Student: An aspartate on a helix of the target meets both a tyrosine and a lysine from this 67-residue minibinder. The target is the Streptomyces disulfide bond formation protein DsbA, possibly just one domain of it.

Target sequence: MSDSSPARTEAVVLEVWCELQCPDCRTALDDVRALRARYGDRLDVRLRHFPLEKHRHAFAAAQAAEEALEQGKGWPYVEAVLGRVAELDRQGEPFLVEVARELGLDAEEFDTALIDGRHILIVDADQAEGKAIGVTGTPTYVIGGERLDGGKSQEGLRERIEEIADRLLAGQRA

Starting binder: MTREERAALYVLEEKAELIPDEEYRELFEYFAEEIRRTGRLPEDPEERESLARAAMIYRLFKLLRVL

Modelled complex:
Amino acid sequence: MSDSSPARTEAVVLEVWCELQCPDCRTALDDVRALRARYGDRLDVRLRHFPLEKHRHAFAAAQAAEEALEQGKGWPYVEAVLGRVAELDRQGEPFLVEVARELGLDAEEFDTALIDGRHILIVDADQAEGKAIGVTGTPTYVIGGERLDGGKSQEGLRERIEEIADRLLAGQRA
Amino acid sequence: MTREERAALYVLEEKAELIPDEEYRELFEYFAEEIRRTGRLPEDPEERESLARAAMIYRLFKLLRVL
């Protein structure tokens, strides 16, 4: 029984523009989990950094998320921090390092990464690109060139994302 | 290029003029050219540290822009 796999199809990219001091991004995690469960490897969900300037710790938290990704636990880290936004608000950077320690990451390297500038360019570039494409709040989803603003209401957004993803995946079979 | 290299190149090329210090602007140009040539961030640890420091200086000036 031979299964000749089709030529490689590219995963549909879903960008989630978000920042870790934003409580609304915590709500978006349920949608991200459901979308990943539905599409598996056919959907590549990517965090795009959009630290809101009004949130004192958002930029540092974005750098922390990049370090956690480099250490292999990007989404677990994001989920852990978003689950405890009040603690991030209160404690700042020490909380970010403590979450890394709780997840078994290299906390000493993590602490260094928050202060040595190694992730500044990637976070800054994301923020600039988000502004350039019209992101004004978090969370914002981008898929198939369509921008979906979840900052005021997330009603119906998962369904719209699914409609776009299904259309893009069907189009690859042509 | 990865997302990381494209992000670095964008900032290094598009934001150098926000840095008043000529030496740091020249570092931005140097690193932009190296990334464009190789498709990669610097692999040398001392160059990676220099790039990171230049990024910190850039961010400082960006935050202090009041005029």

How do the two fit together?

Tutor: Every structure and outcome here comes from a computational model, so each is plausible but unmeasured. That aspartate is D124, which forms a hydrogen bond with binder Y58 and a salt bridge with binder K62. Their helix, the binder's third, also lies against target D116, G117, I120 and L121. Its first helix covers target L121, I122 and A125.

Student: What happens with R3Y and E4L in the first helix?

Tutor: That mutant comes out far behind the starting design in the prediction. Binder R3 originally forms salt bridges with target E66 and D126, and both R3 and E4 rest on I122. With both charges removed, no reliable pose emerges, and neither change can be blamed separately.

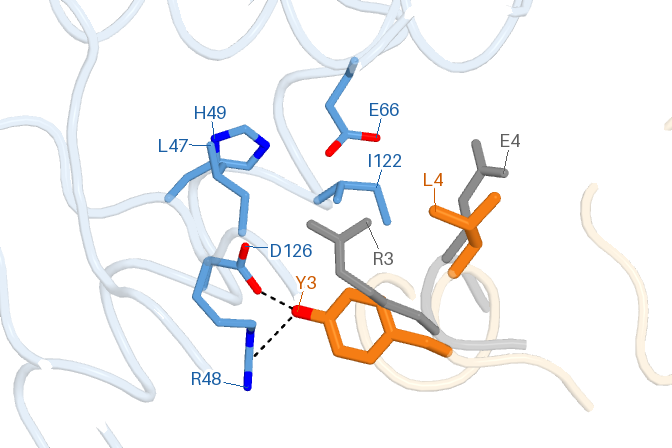
R3Y and E4L near target E66, I122 and D126, with old side chains gray, new ones orange and target residues blue. Throughout, dashed lines are the polar contacts of just the one model drawn; the text counts only contacts that most of the models share.

Student: And A52R with A55V, in the third helix?

Tutor: The pair underperforms badly in silico. Binder A52 sits against target G117, whereas R52 leans on D116 and hydrogen-bonds to its backbone. V55 keeps alanine's contacts with target I120 and L121. Elsewhere, binder R3 leaves I122, and binder L12 and L51 leave L121. The added bulk may disturb how the helices sit.

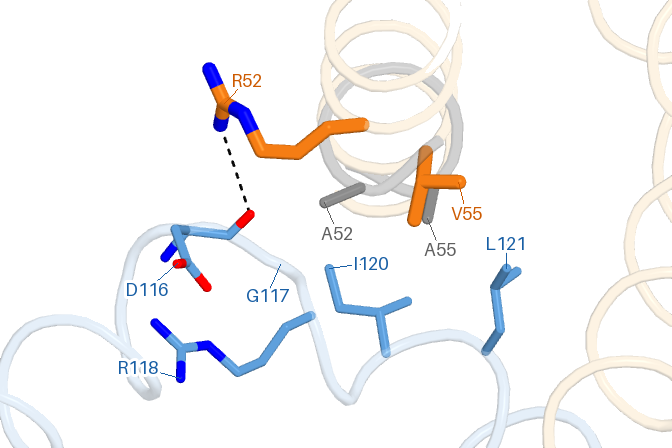
A52R and A55V beside target D116, G117, I120 and L121.

Student: What about A55D alone?

Tutor: It falls far behind in the prediction. Binder A55 nestles against target I120 and L121, but with aspartate there is no dependable pose. Burying a charge against those hydrophobic side chains is probably costly.

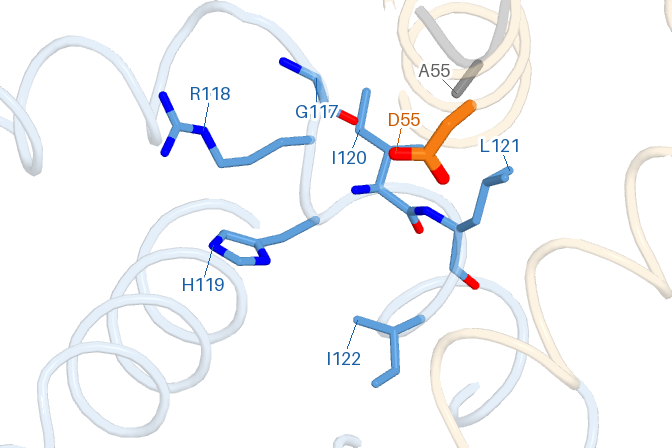
A55D laid onto the earlier design's pose, near target I120 and L121.

Student: How do A7W and A52H fare together?

Tutor: They outperform the starting design in silico, so this mutant becomes the parent, the design that further changes are made on. Binder A7 touches target I122, while W7 spreads over D124, A125 and A128 and hydrogen-bonds to D124. H52 keeps the contact with target G117 and adds R118. Binder E4 gains L121, although binder V11 and L12 lose their contacts. The wider reach of the rings may explain the gain, but their shares cannot be separated here.

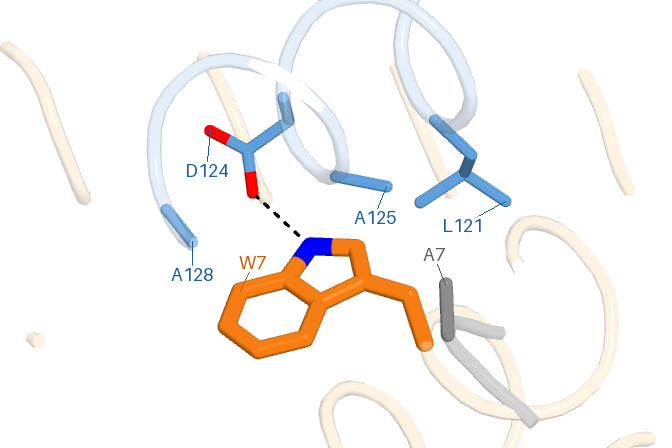
A7W near target D124, A125 and A128, with the old binder laid onto the new pose.

Student: What does W7Y do?

Tutor: The prediction puts it far behind the parent. Tyrosine touches the same target residues and also hydrogen-bonds to D124, so its own contacts don't explain the drop. However, binder R3 loses target I122 and binder E4 loses L121, suggesting that tryptophan's larger ring helps position the first helix.

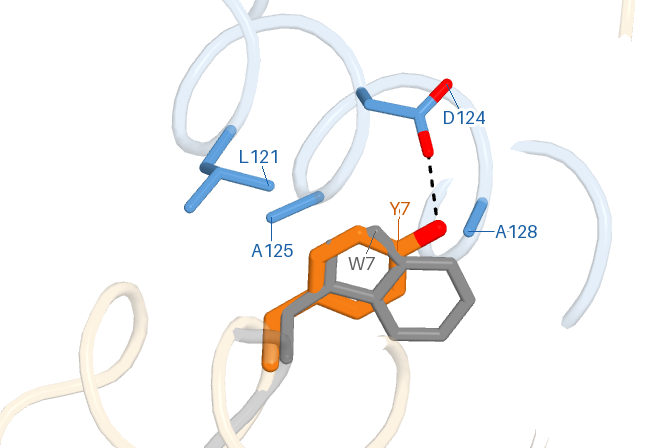
W7Y beside target D124, A125 and A128.

Student: And R53Y, in the third helix?

Tutor: This mutant comes out ahead in the prediction. Arginine and tyrosine both merely graze target D116, so the contacts offer no explanation. The parent now carries A7W, A52H and R53Y.

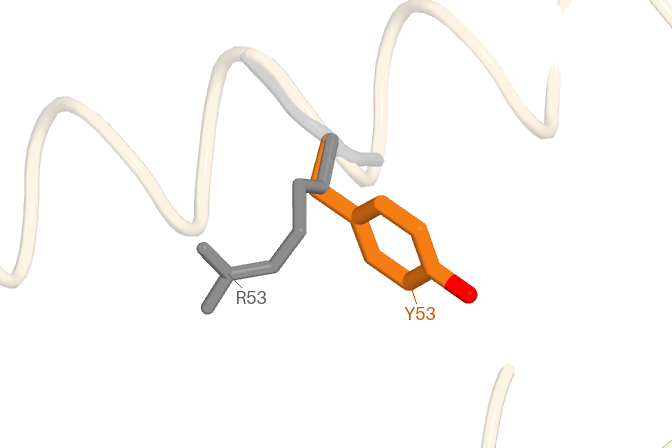
R53Y, with no target residue close enough to be drawn.

Student: Suppose that parent takes M56R and K62Y.

Tutor: It then underperforms by a wide margin in silico. Binder M56 lies across target D116, G117 and I120. R56 gains a hydrogen bond to the backbone of target I115 but gives up I120. Meanwhile, Y62 forfeits lysine's salt bridge with D124 and only brushes target E53. Either loss could matter.

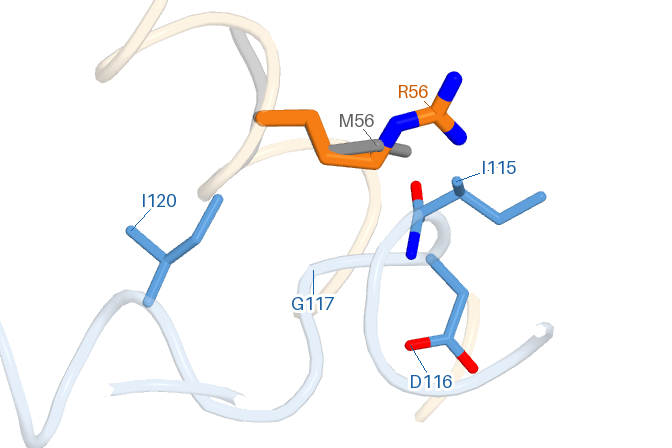
M56R beside target I115, D116, G117 and I120.

Student: What about reversing a charge with R59E?

Tutor: That lands far behind the parent in the prediction. Binder R59 rests against target F59 and I120, and the glutamate mutant cannot be placed with confidence. Arginine has no salt bridge here, so its length and flat end may be what suit this surface. A negative charge might also be unwelcome near target D124.

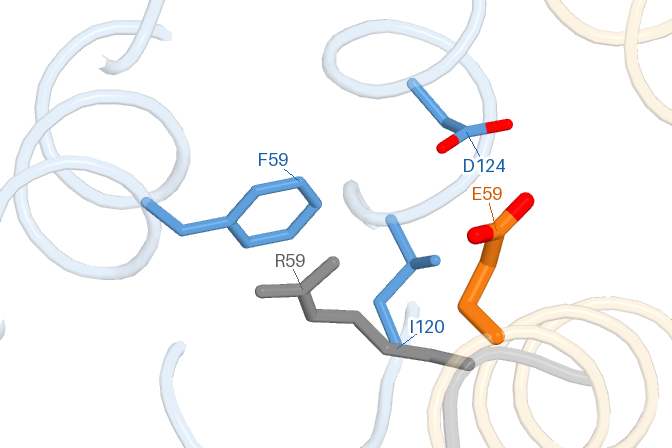
R59E laid onto the earlier design's pose, near target F59, I120 and D124.

Student: Back in the first helix, how does R3W do?

Tutor: In silico it underperforms severely. The parent's R3 pairs with target D126 and touches I122, despite lying near the positive R48 of the target. Tryptophan yields no trustworthy pose. Since this is a single change, it suggests that a large ring cannot substitute for the charge pair.

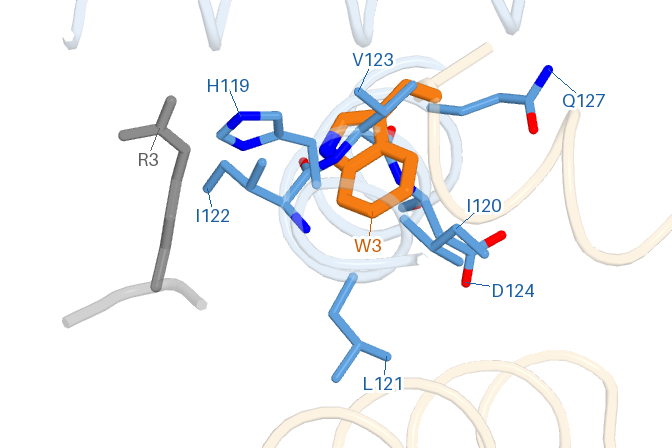
R3W laid onto the earlier design's pose, near target L121, I122 and D124.

Student: And E4A, next door?

Tutor: It comes out far behind in the prediction. Binder E4 lies against target L121 and I122, whereas alanine makes no consistent contact and the pose shifts. Binder R3 trades D126 for target E66, binder R6 pairs with target E129, and W7 loses its hydrogen bond to D124. Glutamate seems to help hold the helix in place, and the new salt bridges apparently don't compensate.

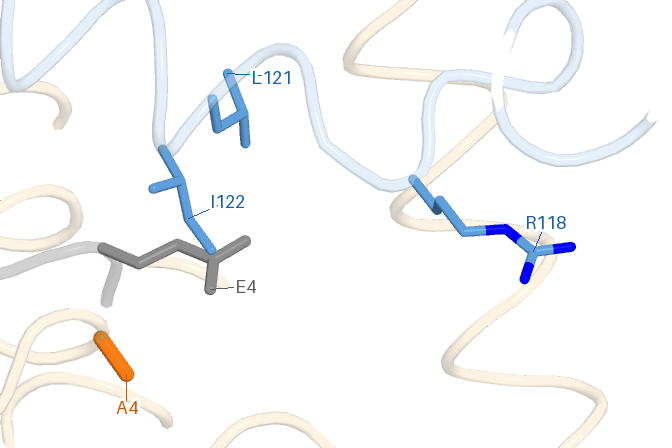
E4A near target R118, L121 and I122.

Student: What comes of W7R?

Tutor: The parent greatly outperforms it in silico. R7 keeps target A125 but abandons D124 and A128 for I122 and a salt bridge with D126, close to target R48. Binder R3 loses those same two partners and turns to target E66. The new arginine appears to displace the existing one while leaving tryptophan's patch largely uncovered.

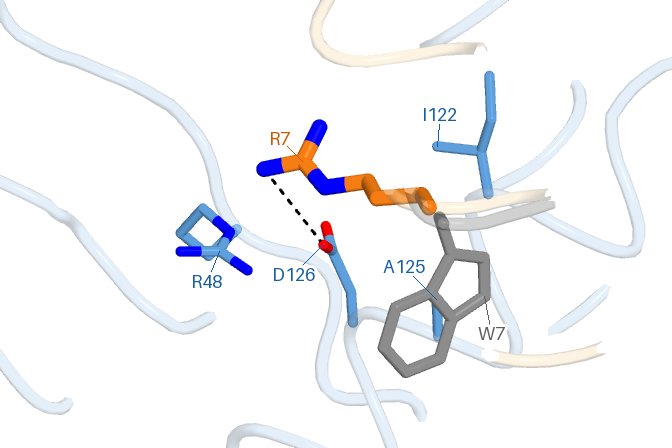
W7R near target R48, I122, A125 and D126, with the old binder laid onto the new pose.

Student: How about R3K?

Tutor: Lysine comes out behind in the prediction, though less drastically than tryptophan at this position. K3 keeps the salt bridge with target D126 and adds one with E129, but no longer touches I122. Positive charge seems to do part of the job, with arginine's fit against I122 supplying more.

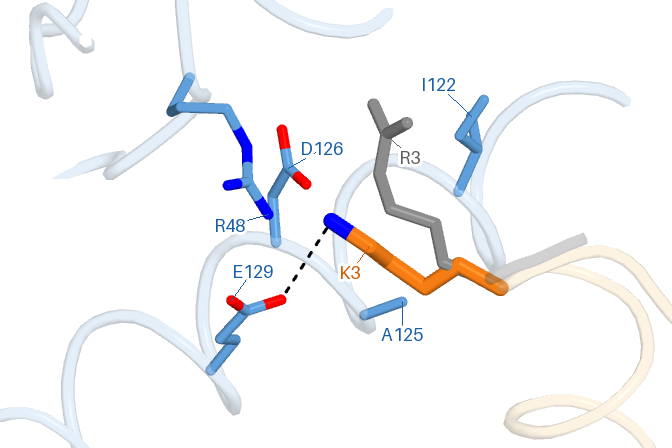
R3K near target R48, I122, D126 and E129.

Student: And R3F combined with L51F?

Tutor: That mutant underperforms heavily in silico. In the parent, R3 holds target D126 and I122, while binder L51 scarcely reaches L121. With two phenylalanines, the binder has no convincing placement. This fits the other aromatic changes at position 3, though L51F may contribute.

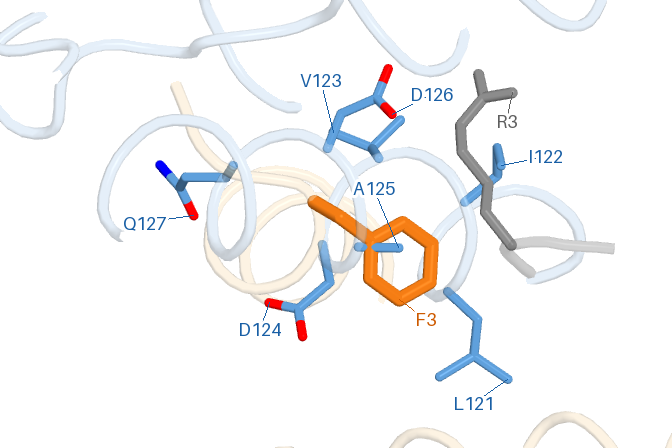
R3F laid onto the earlier design's pose, near target I122, A125 and D126.

Student: What is the effect of H52N?

Tutor: It trails the parent in the prediction. Asparagine touches target G117 and R118 just as histidine does, so the contacts don't account for the difference. Histidine's ring may simply fit this loop more closely.

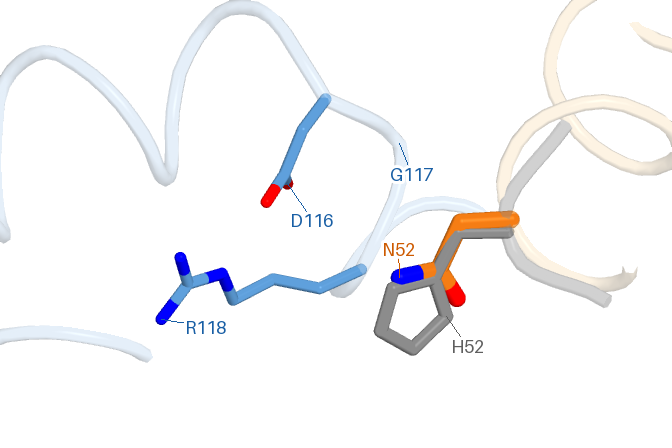
H52N beside target D116, G117 and R118.

Student: What if R3K comes with E4Q?

Tutor: Together they come out far behind in the prediction. K3 again pairs with target D126 and E129 and loses I122. Q4 keeps I122 but lets go of target L121. Because R3K alone costs less, E4Q probably adds to the damage, at least alongside lysine, even though glutamine is about the size of glutamate.

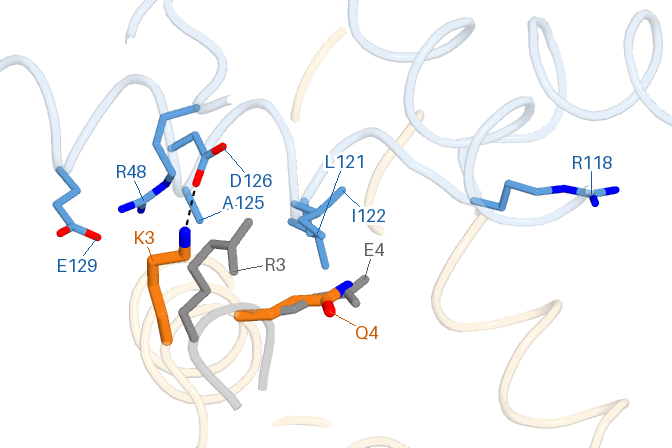
R3K and E4Q near target L121, I122, D126 and E129.

Student: And E4S?

Tutor: Serine underperforms sharply in silico. It hardly reaches target I122 and lacks glutamate's contact with L121. Binder R3 also slips off I122, though it gains a salt bridge with target E129, and binder V11 regains L121. As with alanine, the side chain looks too short to span the two hydrophobic residues.

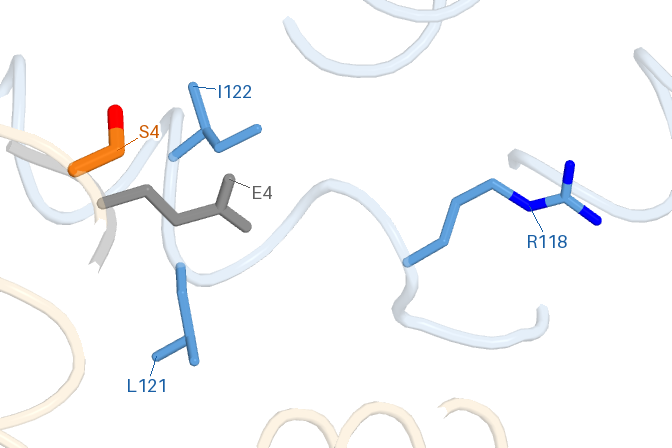
E4S near target R118, L121 and I122.

Student: Which design is best overall?

Tutor: The parent carrying A7W, A52H and R53Y. It comes out far ahead of the starting design in the prediction, and its interface is modelled with confidence.

Its sequence is: MTREERWALYVLEEKAELIPDEEYRELFEYFAEEIRRTGRLPEDPEERESLHYAAMIYRLFKLLRVL

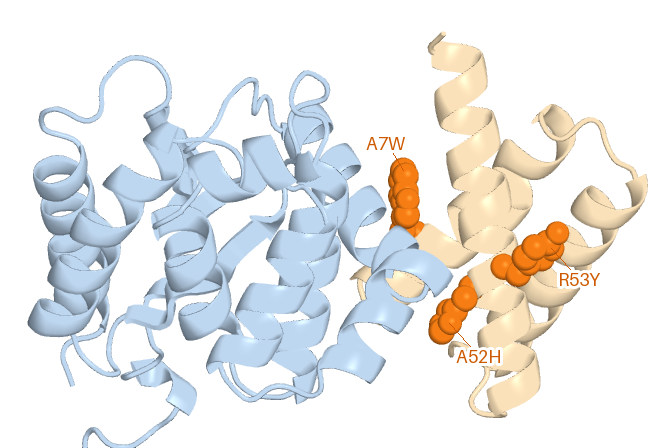
The whole final complex, with the target pale blue, the binder pale orange and side chains that differ from the start as orange spheres.

Student: So what does this target want from a binder?

Tutor: On the binder's first helix, the predictions favor arginine at 3, pairing with target D126 while touching I122, and glutamate at 4, lying across L121 and I122. At 7 they favor tryptophan, which covers target D124, A125 and A128.

On the third helix, they favor histidine at 52 against the target's G117 and R118 loop, and a small nonpolar alanine at 55 against I120 and L121. Tyrosine is preferred at 53, for no reason the contacts reveal. Binder M56 and R59 cover target I120, while Y58 and K62 hold D124, although Y58 is never varied and M56 and K62 change only together.

The predictions argue against aromatic rings at binder position 3, short side chains at 4, tyrosine or arginine at 7, and negative charges at 55 or 59. Extra salt bridges or hydrogen bonds do not rescue the mutants that loosen contact with target I120, L121 and I122, so the predictions favor keeping that hydrophobic stretch covered.